Residue substitutions in a minibinder designed against a Methanoregula acylphosphatase

The target is the acylphosphatase of Methanoregula sp., with the sequence MMRATLVATGKVQGVGYRQFVSVCAHNHGLHGTVQNMPDGSVQIIAEGSLAALDEFARLVWAHGEPEILVDGMQITQGEATGEFKGFWVKW

The starting design is a minibinder of 64 residues: QNYLKGMSPELREFYRFYAELTNMKKPSPELAERVYRLGMRVLKTEQDKEGMREVYEEIKRAIQ

Every structure and outcome described here comes from prediction, and nothing has been measured.

The first mutant, M7Q, ranks worse than the starting design, which remains the reference. Met7, in the binder's N-terminal loop, rests against Val23 of the target. Glutamine gives up this nonpolar contact and hydrogen-bonds to the target's Asn27 instead. Elsewhere, binder Phe14 gains a contact with target Trp88, while binder Asn2 loses its backbone hydrogen bond to Glu65 and Leu21 parts from Trp91. The new polar bond apparently does not make up for uncovering a hydrophobic patch.

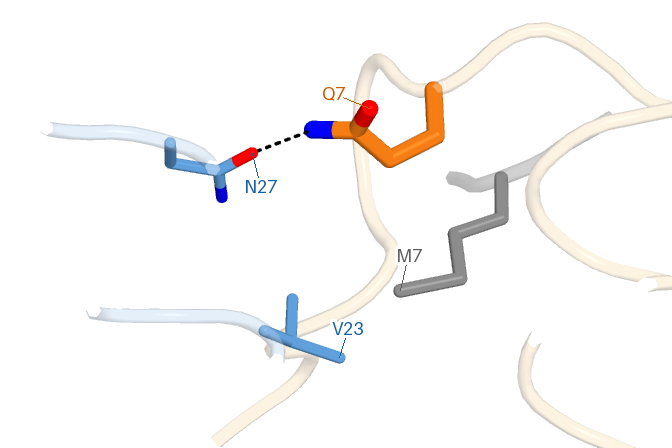
The M7Q site beside target Val23 and Asn27, with the old side chain in gray, the new one in orange and target residues in blue. The close-ups each come from a single predicted structure, whose polar contacts are dashed; the text goes by what most predictions agree on, which may be fewer bonds.

With V55F the modelled interaction gets stronger, and this mutant becomes the reference. Position 55, in the binder's third helix, lies against the target's Trp88 and Trp91 both before and after the substitution. The larger, aromatic phenylalanine probably covers the two indole rings more fully than valine can. The binder's first helix gains contacts too: Tyr18 now lies against and hydrogen-bonds to target Ser22, and Asn23 adds a hydrogen bond to target Gln19.

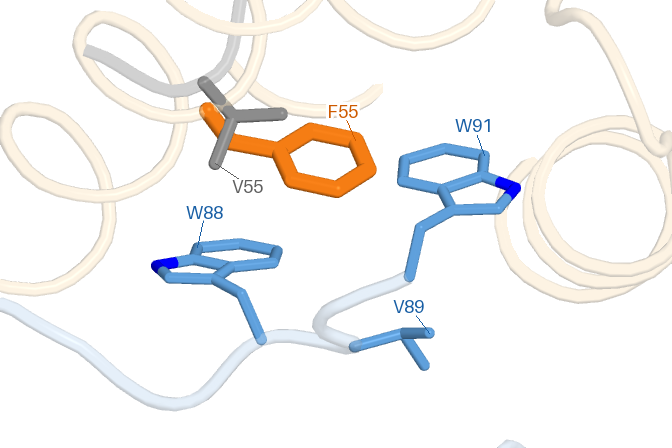
V55F with Trp88, Val89 and Trp91 of the target.

The N23M mutant is inferior by the score and is set aside. Asn23, at the end of the binder's first helix, hydrogen-bonds to the target's Arg18 and Gln19. Methionine makes neither bond and lies against target Gly14 instead, and binder Tyr18 loses its hold on Ser22. A long nonpolar side chain seems a poor match for these polar neighbors.

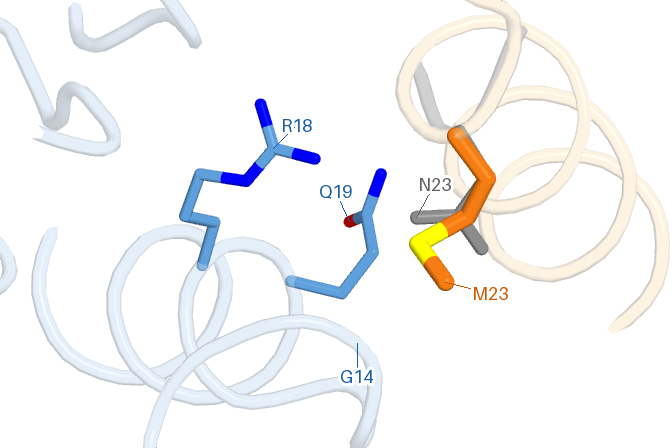
N23M with target residues Gly14, Arg18 and Gln19.

Y3R ranks far worse than the reference. Tyr3, in the binder's N-terminal loop, spreads across the target's Gln19, Phe20, Val23 and Glu65, and its backbone hydrogen-bonds to Glu65. With arginine here, the binder can no longer be placed reliably on the target. Although arginine could in principle pair with the glutamate, a flexible charged chain is presumably no replacement for a flat ring against Phe20 and Val23.

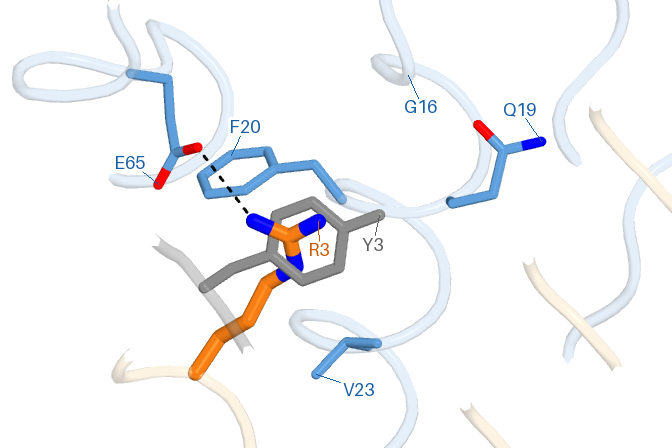
Y3R among Gly16, Gln19, Phe20, Val23 and Glu65 of the target.

The modelled interface improves with V42A, which joins V55F in the reference. Neither valine nor alanine at this position in the binder's second helix keeps in touch with the target. The only contact changes are losses, as binder Asn2 and Tyr3 give up their backbone hydrogen bonds to target Glu65 and the Tyr3 side chain moves off that residue. The contacts therefore do not explain the gain, which may come from alanine's greater helix propensity or from packing within the binder.

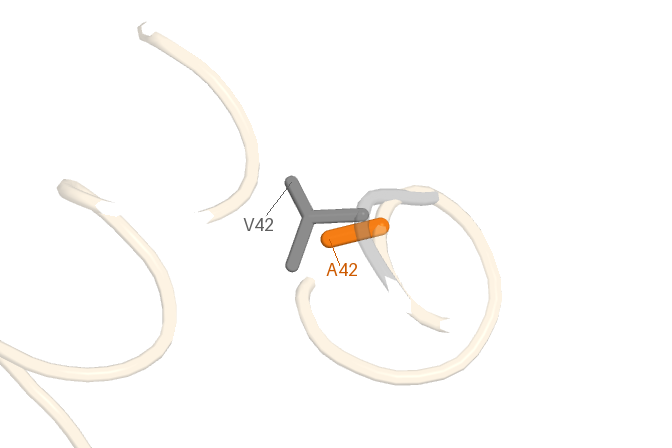
V42A, with no target residue near enough to be drawn.

Under T22V the modelled interface deteriorates sharply, and threonine is kept. Thr22, in the binder's first helix, hydrogen-bonds to target Gln19, bonds through its backbone to Arg18, and sits against Val89 and Trp91. Valine is nearly the same shape, with a methyl in place of the hydroxyl, and retains all of this except the bond to Gln19.

The change also spreads to neighboring binder residues. Leu21 and Pro27 lose contact with target Trp91, and Met24 loses its backbone hydrogen bond to it. Binder Tyr3 and Phe14 gain contacts with Glu65 and Trp88, respectively, but these evidently do not compensate. The hydroxyl thus appears both to satisfy Gln19 and to hold this stretch of the binder in position around Trp91.

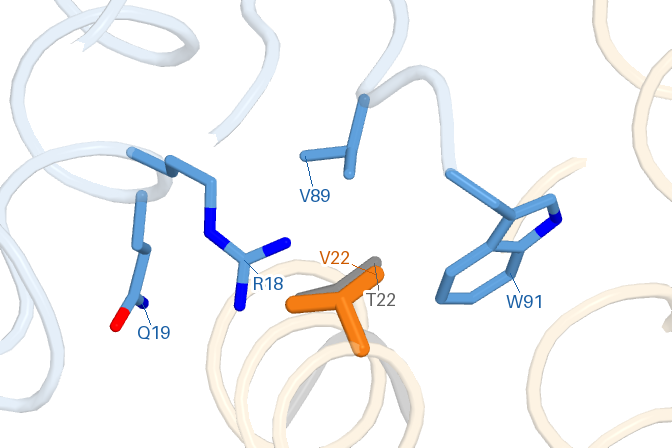
T22V with the target's Arg18, Gln19, Val89 and Trp91.

E46P ranks about the same as the reference and is not adopted. Position 46 lies at the start of the binder's third helix, and neither residue makes a lasting contact with the target. Proline is often tolerated in the first turn of a helix, where its missing amide hydrogen costs little, which may explain the neutral result.

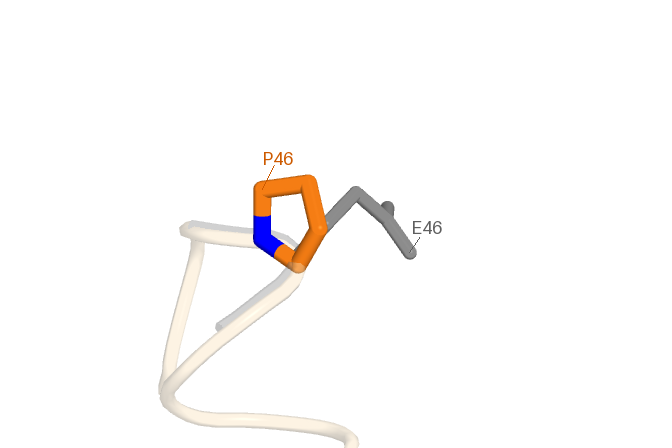
E46P, shown without target residues because none lies close by.

The double mutant R16I and N23D is superior by the score, and both substitutions are carried forward. Position 16, in the binder's first helix, does not engage the target as either arginine or isoleucine. At position 23, asparagine hydrogen-bonds to target Gln19 in the reference, whereas aspartate only grazes Arg18 and Gln19. A negative charge near Arg18 could be favorable, but no salt bridge is seen, and neither substitution can be credited separately. Taken with N23M, the result suggests that short, polar character may matter more at position 23 than any particular hydrogen bond.

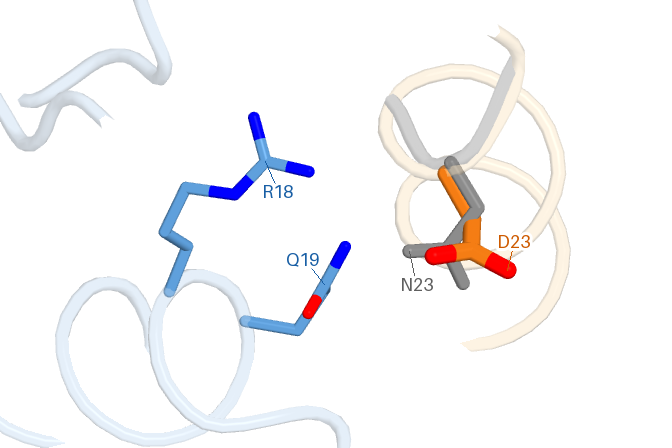
The N23D substitution next to target Arg18 and Gln19.

Introduced into this new reference, E46P again leaves the ranking essentially unchanged, so glutamate stays. As before, binder residue 46 remains clear of the target in both forms. The agreement between the two backgrounds suggests that its negative charge contributes little to the modelled interaction.

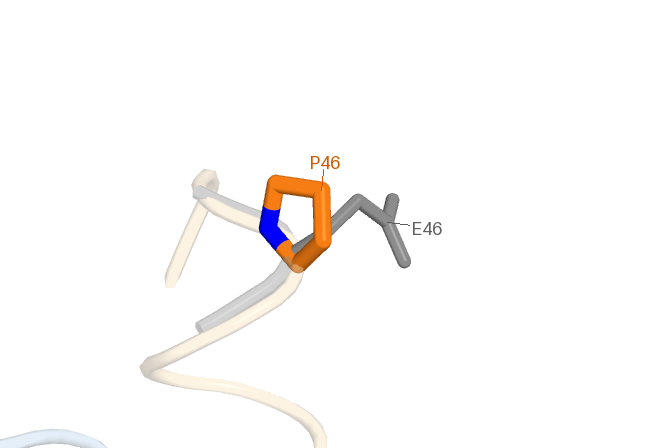
E46P in the updated background, with no target residue within drawing range.

Combining Y15E with T22I makes the modelled interaction far weaker, and neither is retained. In the reference, binder Tyr15 lies against Val23 and His26 on a target helix, while Thr22 joins Arg18 and Gln19 to the Val89 and Trp91 surface. The mutant has no dependable predicted placement. Glutamate puts a charge where a ring covered a partly nonpolar patch, and isoleucine, like valine, lacks the threonine hydroxyl. The earlier T22V result makes position 22 a likely contributor, but the share of each substitution is unknown.

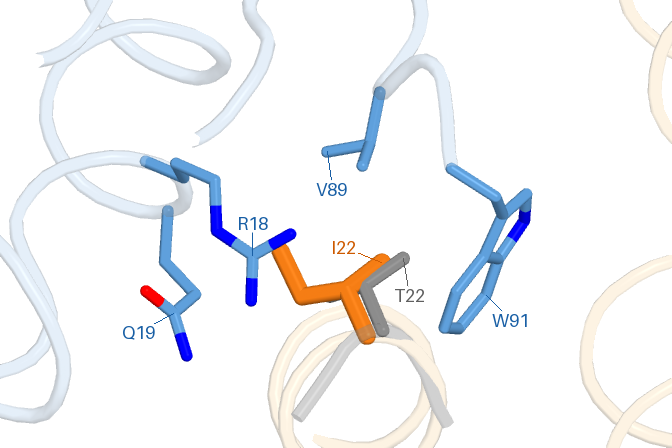
The T22I substitution with Arg18, Gln19, Val89 and Trp91 of the target.

The L11H mutant ranks far worse and is discarded. Leu11, early in the binder's first helix, only brushes the target's His26, and histidine makes no persistent contact at all. Other contacts actually increase: binder Asn2 regains its backbone hydrogen bond to Glu65, and Tyr18 again touches and hydrogen-bonds to Ser22. These changes do not account for so large a decline. Leucine may instead matter for packing within the binder, between the helix and the N-terminal loop.

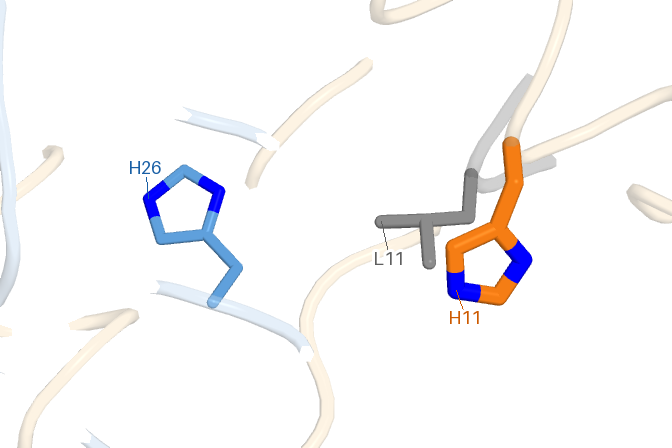
L11H beside His26 of the target.

R61K is level with the reference by the score, and arginine is left in place. This residue, near the end of the binder's third helix, stays away from the target before and after the substitution. Exchanging one long, positively charged side chain for another would be expected to matter little at such a site.

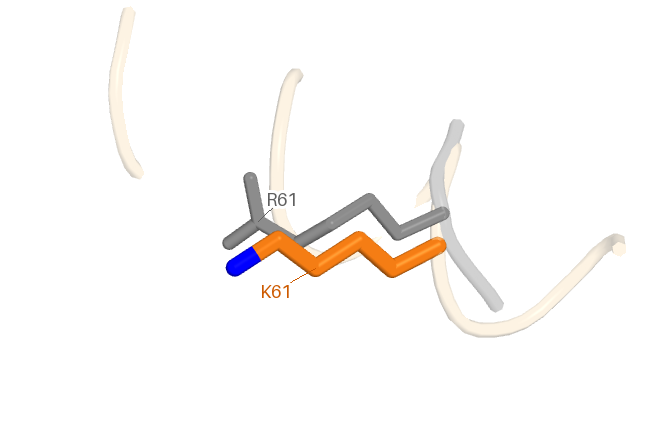
R61K, with no target residue in its immediate surroundings.

With L11Q the modelled interaction gets weaker, though less severely than with histidine, and the reference stands. Glutamine loses leucine's marginal contact with target His26. The same gains appear as in L11H, between binder Asn2 and target Glu65 and between binder Tyr18 and target Ser22, so added hydrogen bonds again fail to signal a better design. Glutamine may do less harm because its flexible chain fits the space left by leucine more readily than a rigid ring does.

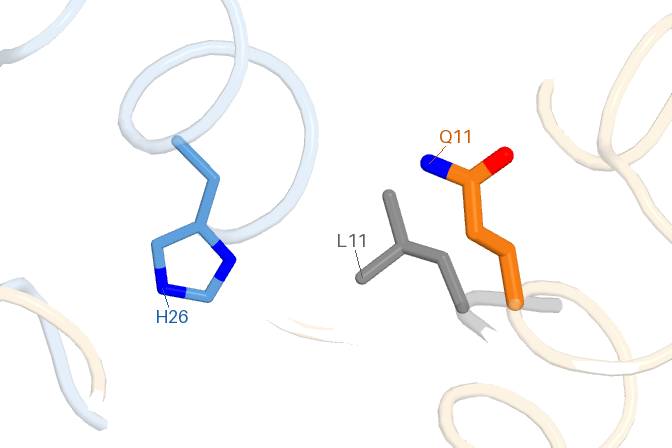
L11Q and the neighboring target residue His26.

The pair T22F and G51D is far inferior by the score and is not carried forward. In the reference, binder Thr22 hydrogen-bonds to Gln19 and nestles against Val89 and Trp91, while Gly51, in the third helix, lightly contacts the target's Lys85 and Trp88. The prediction finds no trustworthy arrangement for the mutant complex. Phenylalanine removes the hydroxyl and adds considerable bulk, and aspartate might crowd Trp88 despite the nearby positive charge of Lys85. Either substitution, or both, could be responsible.

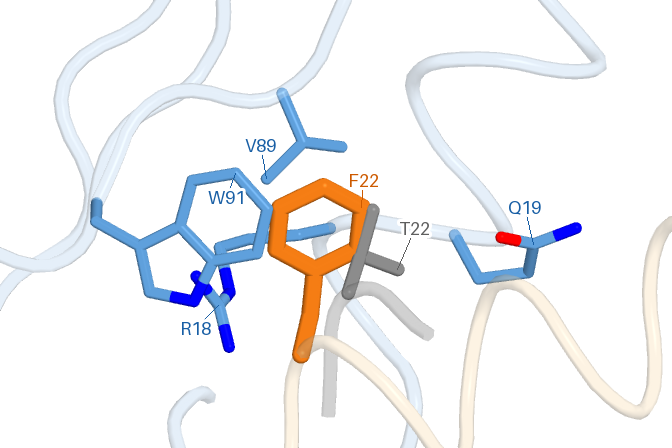
The T22F substitution among target Arg18, Gln19, Val89 and Trp91.

When Y15L is paired with M52A, the modelled interface deteriorates greatly, and the reference is unchanged. Binder Tyr15 ordinarily covers the target's Val23 and His26, and Met52, in the third helix, leans on Trp88. With both side chains shortened, the binder's position on the target becomes uncertain. The substitutions preserve hydrophobic character but plausibly leave gaps at separate parts of the interface. Since Tyr15 is changed only alongside another residue, its individual importance is not established.

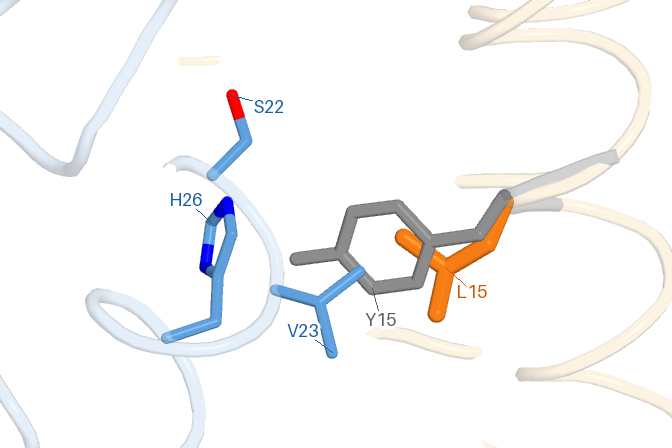
The Y15L substitution with Ser22, Val23 and His26 of the target.

F14Y ranks far worse, so phenylalanine is retained. Either ring at this position in the binder's first helix makes only glancing contact with target Trp88, but in the mutant binder Leu43 loses its own contact with that tryptophan. The added hydroxyl probably sits poorly in a snug nonpolar space and disturbs the side chains that surround Trp88.

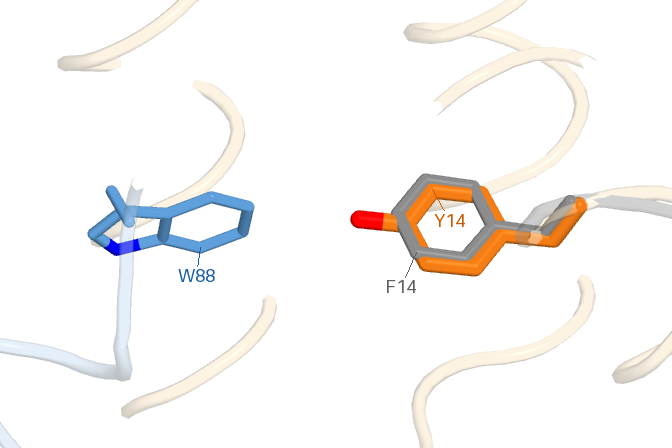
F14Y next to the target's Trp88.

The modelled interaction gets much weaker with L11Y, which is not adopted. Tyrosine lies firmly against target His26, which leucine only skims, but binder Tyr15 loses its contact with His26 and gains one with Ser22. The new ring thus seems to displace an existing partner. Since histidine, glutamine and tyrosine all rank below leucine, position 11 appears to favor an aliphatic side chain, with rings tolerated least.

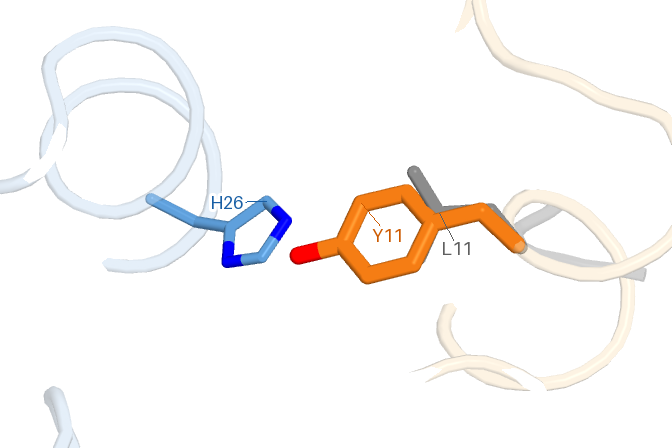
L11Y with target residue His26.

The best design overall carries R16I, N23D, V42A and V55F. It ranks far better than the starting design, and its interface is predicted with confidence. Its sequence is QNYLKGMSPELREFYIFYAELTDMKKPSPELAERVYRLGMRALKTEQDKEGMREFYEEIKRAIQ

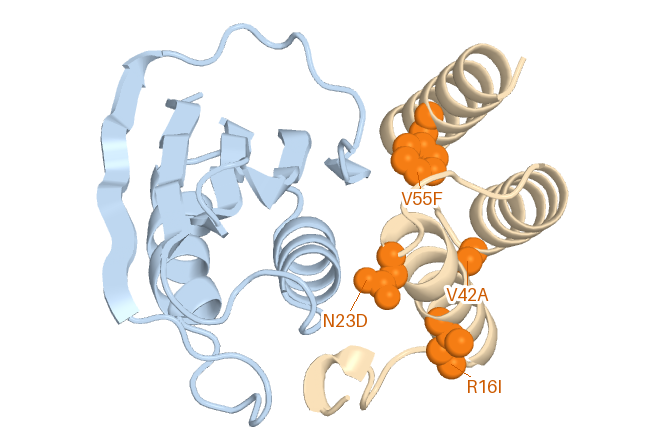
The whole final complex, with the target in pale blue, the binder in pale orange and the side chains that differ from the starting design as orange spheres.

The predictions favor a binder that covers two surfaces of this target. On the helix bearing Gln19, Phe20, Val23 and His26, they favor tyrosine at binder position 3 and a nonpolar methionine at 7, with Tyr15 lying across Val23 and His26. Around the target's Trp88, Val89 and Trp91, they favor close hydrophobic packing, with phenylalanine preferred to valine at 55 and further contacts from Tyr18, Leu21, Pro27, Leu43, Met52 and Ile59. Between these surfaces, position 22 is best served by threonine, whose hydroxyl bonds to Gln19, and position 23 seems to suit a short polar or acidic residue. At the edge, binder Glu50 and Glu54 form salt bridges with target Lys85, although their contribution is untested.

The predictions disfavor arginine at 3, glutamine at 7, loss of the hydroxyl at 22 and methionine at 23. They also favor keeping Leu11 and Phe14 free of polar groups and extra bulk, even though both make little direct contact with the target. Away from the interface, alanine is preferred to valine at 42, while the substitutions tried at 46 and 61 make little difference.